The target was a phytocyanin domain-containing protein from the rice group, Oryzinae. Its site spanned several strands and the neighbouring loops, and the binder was a nanobody of 125 residues.

Target sequence: MGVMGWPNYKPFRAGDVLLFKYKAGQHNVVVMRDPVAYSLCRQFPPNATTYSSGDDRVTLAHGMTFFLCNVSDHCTNGMMMVVTAS

Starting nanobody: QVQLQESGGGLVQAGGSLRLSCAASGRTYILATMGWFRQAPGKEREFVATINLVSGYTYYTDSVKGRFTISRDNAKNTVYLQMNSLKPDDTAVYYCAATTYFPLEPPEEDDLDYWGQGTQVTVSS

Predicted structure:
Amino acid sequence: MGVMGWPNYKPFRAGDVLLFKYKAGQHNVVVMRDPVAYSLCRQFPPNATTYSSGDDRVTLAHGMTFFLCNVSDHCTNGMMMVVTAS
Amino acid sequence: QVQLQESGGGLVQAGGSLRLSCAASGRTYILATMGWFRQAPGKEREFVATINLVSGYTYYTDSVKGRFTISRDNAKNTVYLQMNSLKPDDTAVYYCAATTYFPLEPPEEDDLDYWGQGTQVTVSS
């Protein structure tokens, strides 16, 4: 049912590029560093970056980066992800 | 180079269960998403289920929700499809598929970069 024994799916490094693909207009990718906003499915003020092209490339910074889709109820339905890069 | 190898298919009576496995090998660290498609005789290959290998987020086609469960064992680079309450309409060749990006919706066939050879599932009345 869930992930077993996985501290992080794979080792990520700062500078790695994550690719997100979807039909433009149906989703977005909100990228933030704030774990509270992430846990509440909220896009907070100017430190969050929103991508909506349907073919987004996000370069990881060192540390934790939080991703969510804030379209409709997608985030509350679990469309969210956290990545830690060293 | 990523190779996907399915196993666990077979013949089962309606109402029964099967667990499919898909082992990934090669450059598996590039994969972001894995899942299952199926093709019944004379039909187009259709989406069944996917899992985000980082977040564990899953998508299912409507006809299998509540009966099928996709899961992962990332240490083994393996994804599973637990199929319960099987129906004759589930008869198909089941294909494992994978891609290097994160789809934010159930993927179409063309969204997947790597494919296994398929495993036959036959559900008899």

We number residues sequentially along each chain, without an antibody numbering scheme. Every structure and binding effect here was predicted by a model, and none is an experimental finding. Each mutant was made from the best design so far, the parent, and succeeded it only by ranking higher.

## Mutant 1: L53D/V54L

In the predictions, L53D/V54L behaved as a severely compromised binder. In the parent's CDR2, V54 rested against target F12 and M81, while L53 had no steady partner. The mutant could not be placed reliably. A charge near hydrophobic groups or the longer leucine could have been responsible.

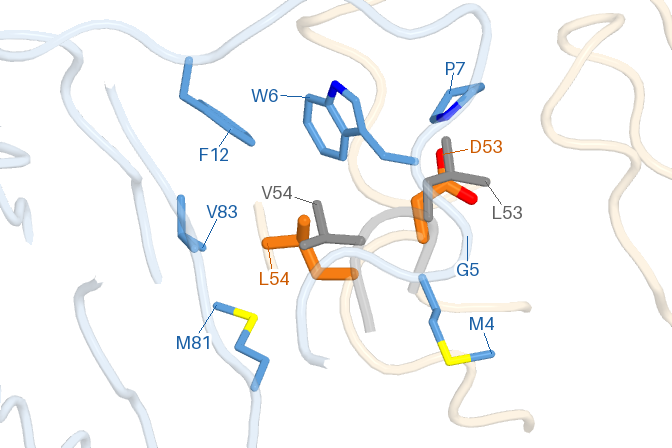
L53D/V54L near target W6, F12 and M81, with old side chains gray, new ones orange and target residues blue. Throughout, dashed lines are the polar contacts of just the one model drawn; the discussion ignores those that don't recur across predictions.

## Mutant 2: S55N

The predicted interface for S55N was far worse than the parent's. The CDR2 serine had sat against target M81, and with asparagine no dependable pose emerged. Perhaps there was little room for a larger side chain.

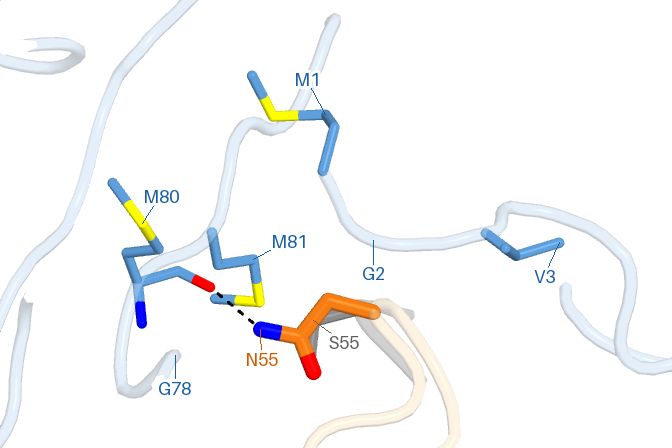
S55N beside target G78, M80 and M81.

## Mutant 3: S55L/P103Q

Put simply, S55L/P103Q was predicted to stick much less tightly, and its position on the target became uncertain. Leucine added bulk beside target M81. In CDR3, P103 had only grazed target K21, but replacing a proline may also have loosened the loop.

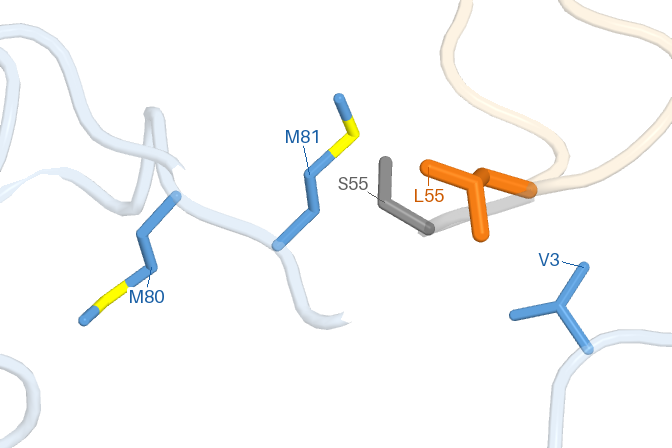
S55L with target V3, M80 and M81.

## Mutant 4: Y101T

Under Y101T, predicted binding was far better, and this mutant became the parent. Both tyrosine and threonine lay against target L19 and K21, so the contacts alone did not explain the gain. Threonine's compact, beta-branched side chain favors extended backbones, and may have helped neighbouring F102 pair with the target's strand.

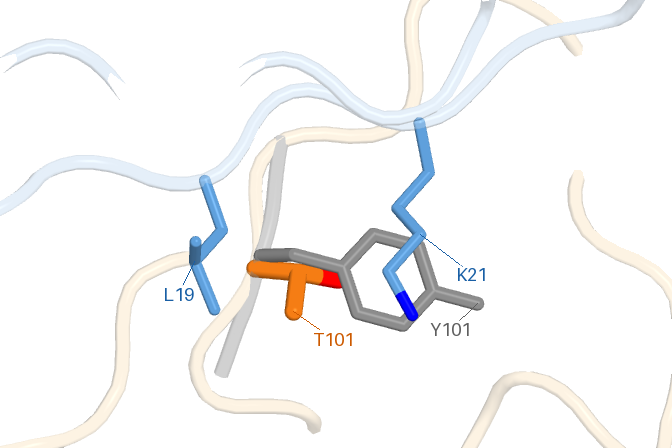
Y101T against target L19 and K21.

## Mutant 5: L53F

With L53F swapped in, the nanobody ended up a much weaker binder in the model. Leucine had brushed target W6 and Y9. Phenylalanine packed against W6, but binder Y29 lost its backbone hydrogen bond to target K10. The ring may have won its contact by disturbing CDR1.

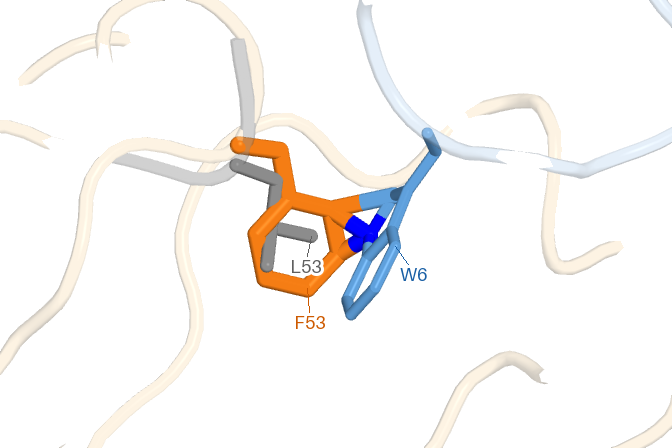
L53F next to target W6.

## Mutant 6: L53F/S55F

The L53F/S55F complex was predicted to hold far less tightly than the parent's. Rings replaced the leucine near target W6 and the serine on target M81, and no trustworthy arrangement was found. L53F had already fared badly alone, so the second ring's share was unclear.

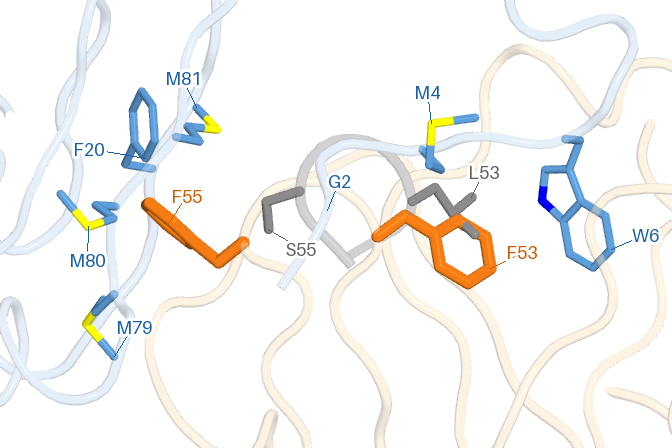
L53F/S55F among target W6, F20, M79 and M81.

## Mutant 7: N52L

N52L behaved as a badly impaired binder in the model. The asparagine had made only glancing contact with target M81, yet leucine left the pose unresolved. One possibility is that the polar amide helped shape CDR2.

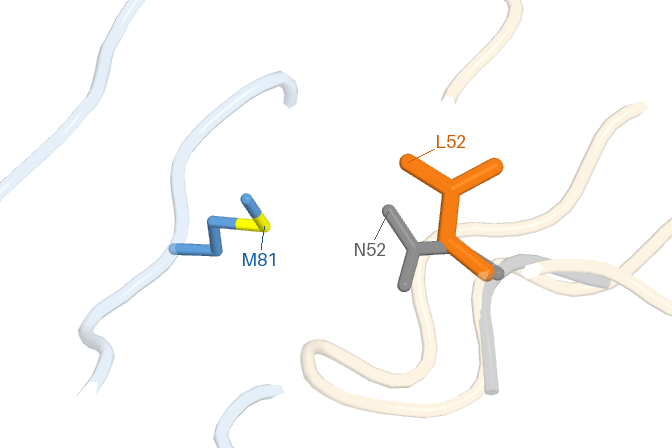
N52L near target M81.

## Mutant 8: L31R/Y57I

For L31R/Y57I, the computed interface fell far below the parent's. Binder L31 had just reached target K10. Arginine packed on target Y9 and F12, hydrogen-bonded to the P11 backbone and formed a salt bridge with D16. Isoleucine kept the tyrosine's contact with target M79 but lost G78.

The pose shifted, bringing binder N77 onto target W6 and binder L104 onto target M79, while binder Y29 lost its bond to target K10. Even with so many new contacts, the design ranked lower.

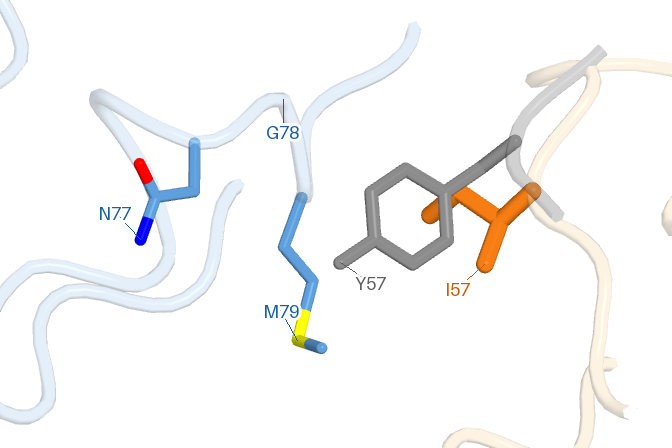
Y57I beside target N77, G78 and M79.

## Mutant 9: S55I

S55I was expected to make the nanobody cling much less tightly, and no convincing complex formed. Isoleucine might seem a natural partner for target M81, where serine had packed. But polar and hydrophobic replacements had now each done poorly alone, which pointed toward size as the problem.

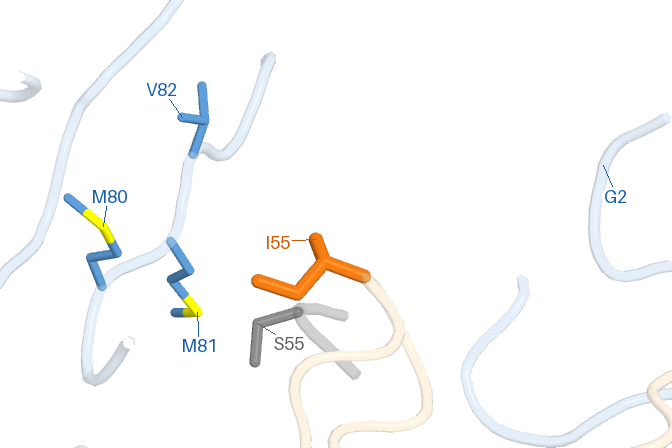
S55I alongside target M80, M81 and V82.

## Mutant 10: G56Q/L104E

Under G56Q/L104E, modelled binding was far worse, with no settled pose. Binder L104 had paired its backbone with target K21, packed on Y22 and H27, and made a backbone hydrogen bond to H27. Glutamate probably suited those rings poorly. Binder G56 had no steady contact, though CDR2 may have needed its flexibility.

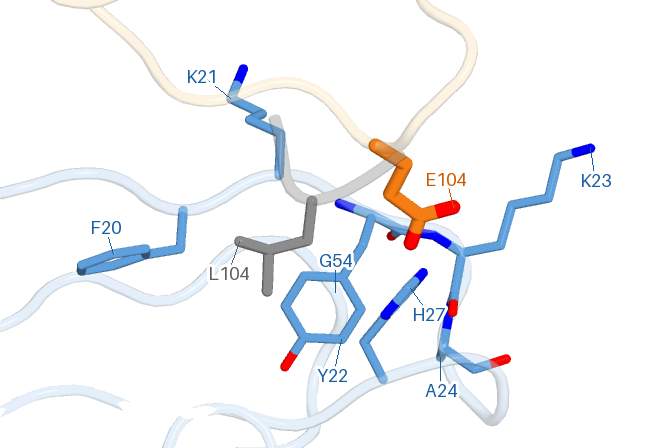
L104E, laid onto the parent's pose, near target K21, Y22 and H27.

## Mutant 11: Y29S/E105D

Swapping in Y29S/E105D gave a stronger predicted binder, which became the parent. In CDR1, serine traded the backbone hydrogen bond to target K10 for packing on P11. In CDR3, aspartate did what glutamate had done, resting on target Y22 and hydrogen-bonding to H27 and the K23 backbone. The shorter acid may have held those bonds with less flexibility, but neither replacement was tested alone.

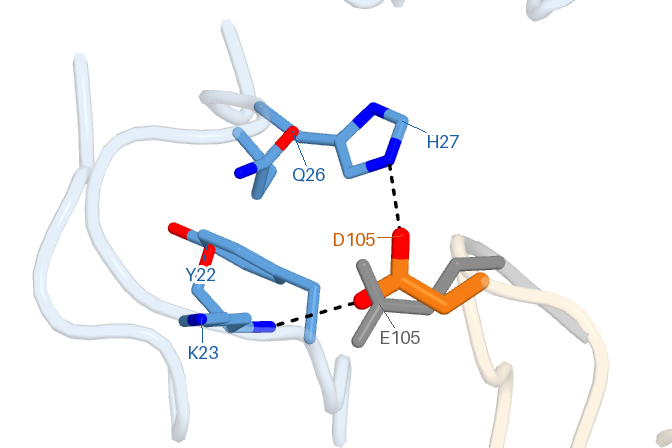
E105D with target Y22, K23 and H27.

## Mutant 12: T101R/F102L

The complex with T101R/F102L was computed to be much weaker than the parent's. Arginine kept threonine's contacts and added a salt bridge to target D55. Leucine retained the backbone bonds to target L19 and K21 and the packing on L18 and F20, but no longer reached M81.

Binder Y57 also came off target G78 and M79, and binder D105 off target Y22. The salt bridge apparently could not offset the lost packing.

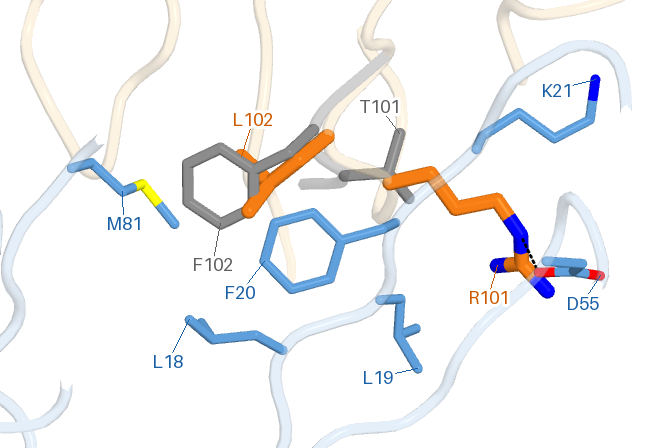
T101R/F102L with target L18, L19, F20, K21, D55 and M81.

## Mutant 13: A32G/L104N

A32G/L104N was modelled as a heavily compromised binder whose placement stayed in doubt. Asparagine, like glutamate earlier, put a polar group where leucine had covered target Y22 and H27. Binder A32 had no lasting contact, but glycine could have made CDR1 floppier.

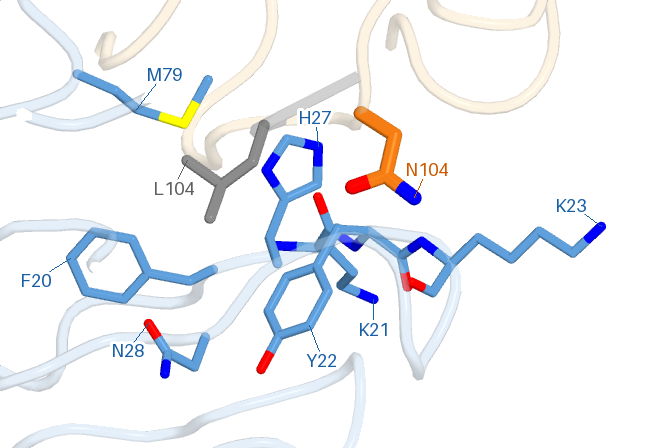
L104N, superimposed on the parent's pose, near target K21, Y22 and H27.

## Mutant 14: I51T/F102A

The interface predicted for I51T/F102A was much poorer than the parent's, and the pose was unreliable. Binder I51 had packed on target W6, and binder F102 on target L18, F20 and M81. Both replacements removed hydrophobic surface, so either could have done the damage.

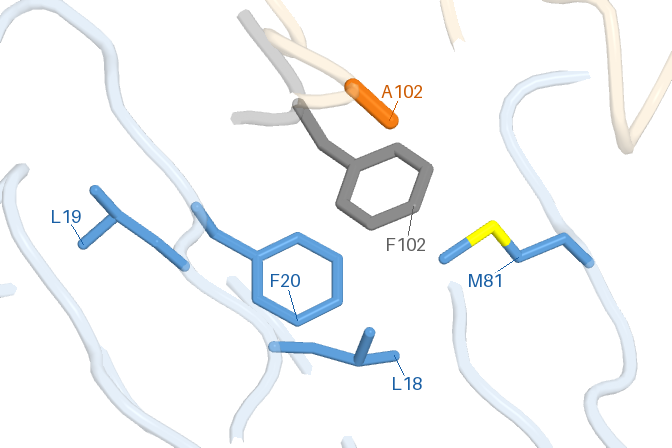
F102A facing target L18, F20 and M81.

## Mutant 15: F102E/D105E

In short, F102E/D105E was predicted to grip far less tightly, and it found no clear seat on the target. Glutamate at 105 had been tolerated in earlier parents, beside target Y22 and H27. The likelier cause was the charge at 102, facing hydrophobic target L18, F20 and M81.

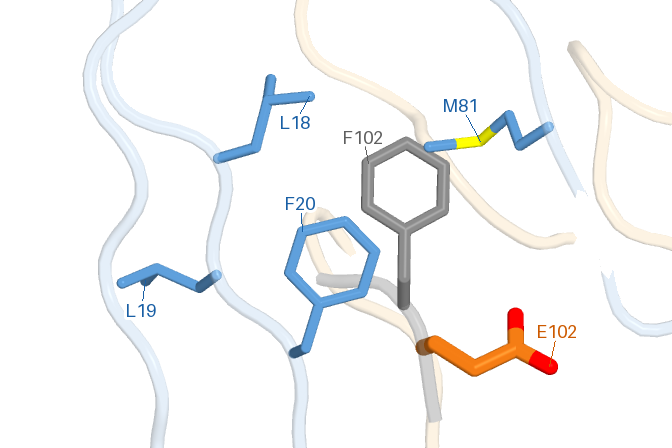
F102E, overlaid on the parent's pose, by target L18, F20 and M81.

## Mutant 16: S55I/F102I

Under S55I/F102I, computed binding dropped sharply. Binder I55 still touched target M81, as serine had. Binder I102 kept the backbone pairing and the packing on target L18 and F20, but fell short of M81. Binder V54 lost M81 too, and binder Y57 lost target G78 and M79. The losses echoed those seen with F102L, although S55I had already been harmful alone.

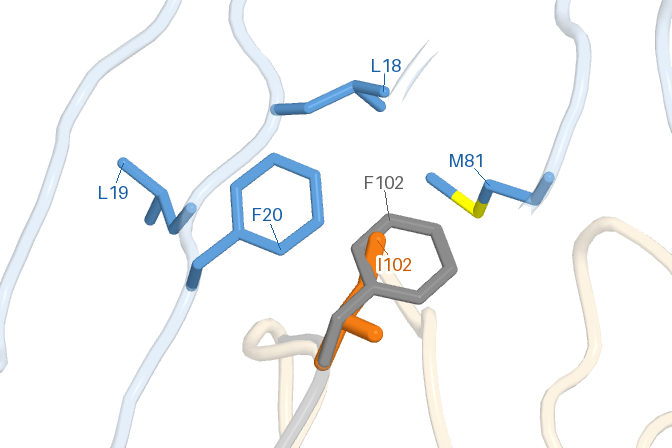
F102I with target L18, L19, F20 and M81.

## Mutant 17: T101I/P106E

With T101I/P106E, the nanobody ended up a stronger predicted binder, and both replacements were kept. Isoleucine, also beta-branched but more hydrophobic, stayed against target L19 and K21. Glutamate just reached target K23, where proline had had no steady contact.

The pose shifted so that binder M34, L53 and N77 packed on target W6, while binder L104 and D105 lost their hydrogen bonds to target H27. Enclosing the tryptophan may have outweighed those losses, though neither replacement could be credited separately.

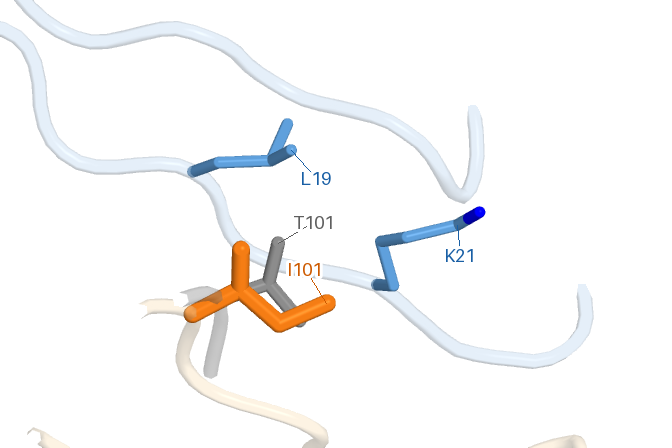
T101I against target L19 and K21.

## The design and its target

The best design carried Y29S/Y101I/E105D/P106E. It ranked far above the start, and its interface was predicted with confidence.

Final nanobody: QVQLQESGGGLVQAGGSLRLSCAASGRTSILATMGWFRQAPGKEREFVATINLVSGYTYYTDSVKGRFTISRDNAKNTVYLQMNSLKPDDTAVYYCAATTIFPLDEPEEDDLDYWGQGTQVTVSS

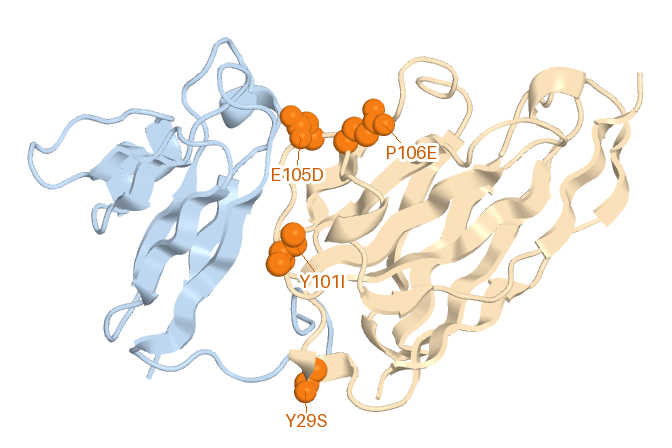
The whole final complex, with the target pale blue, the binder pale orange and side chains that differ from the start as orange spheres.

The predictions favored a CDR3 whose backbone paired with target L19 and K21 through binder F102 and L104. Position 101 did best with a beta-branched residue. Phenylalanine at 102 reached target L18, F20 and M81 together, and leucine at 104 covered target Y22 and H27. Every mutant that changed either ranked far lower, though always alongside another replacement. An acid suited 105, by the target's K23 backbone, and binder D111 formed a salt bridge with target K21.

In CDR2, the favored arrangement kept V54 on target F12 and M81, a small serine at 55, and Y57 over target G78 and M79. Target W6 was surrounded by binder M34 and L53 and framework residues N74, N77 and V79, with binder S29 on nearby target Y9 and K10.

The predictions argued against anything larger at 55, leucine at 52 and phenylalanine at 53. More tentatively, they disfavored smaller or charged residues at 102, polar ones at 104, and salt bridges gained at the cost of existing packing.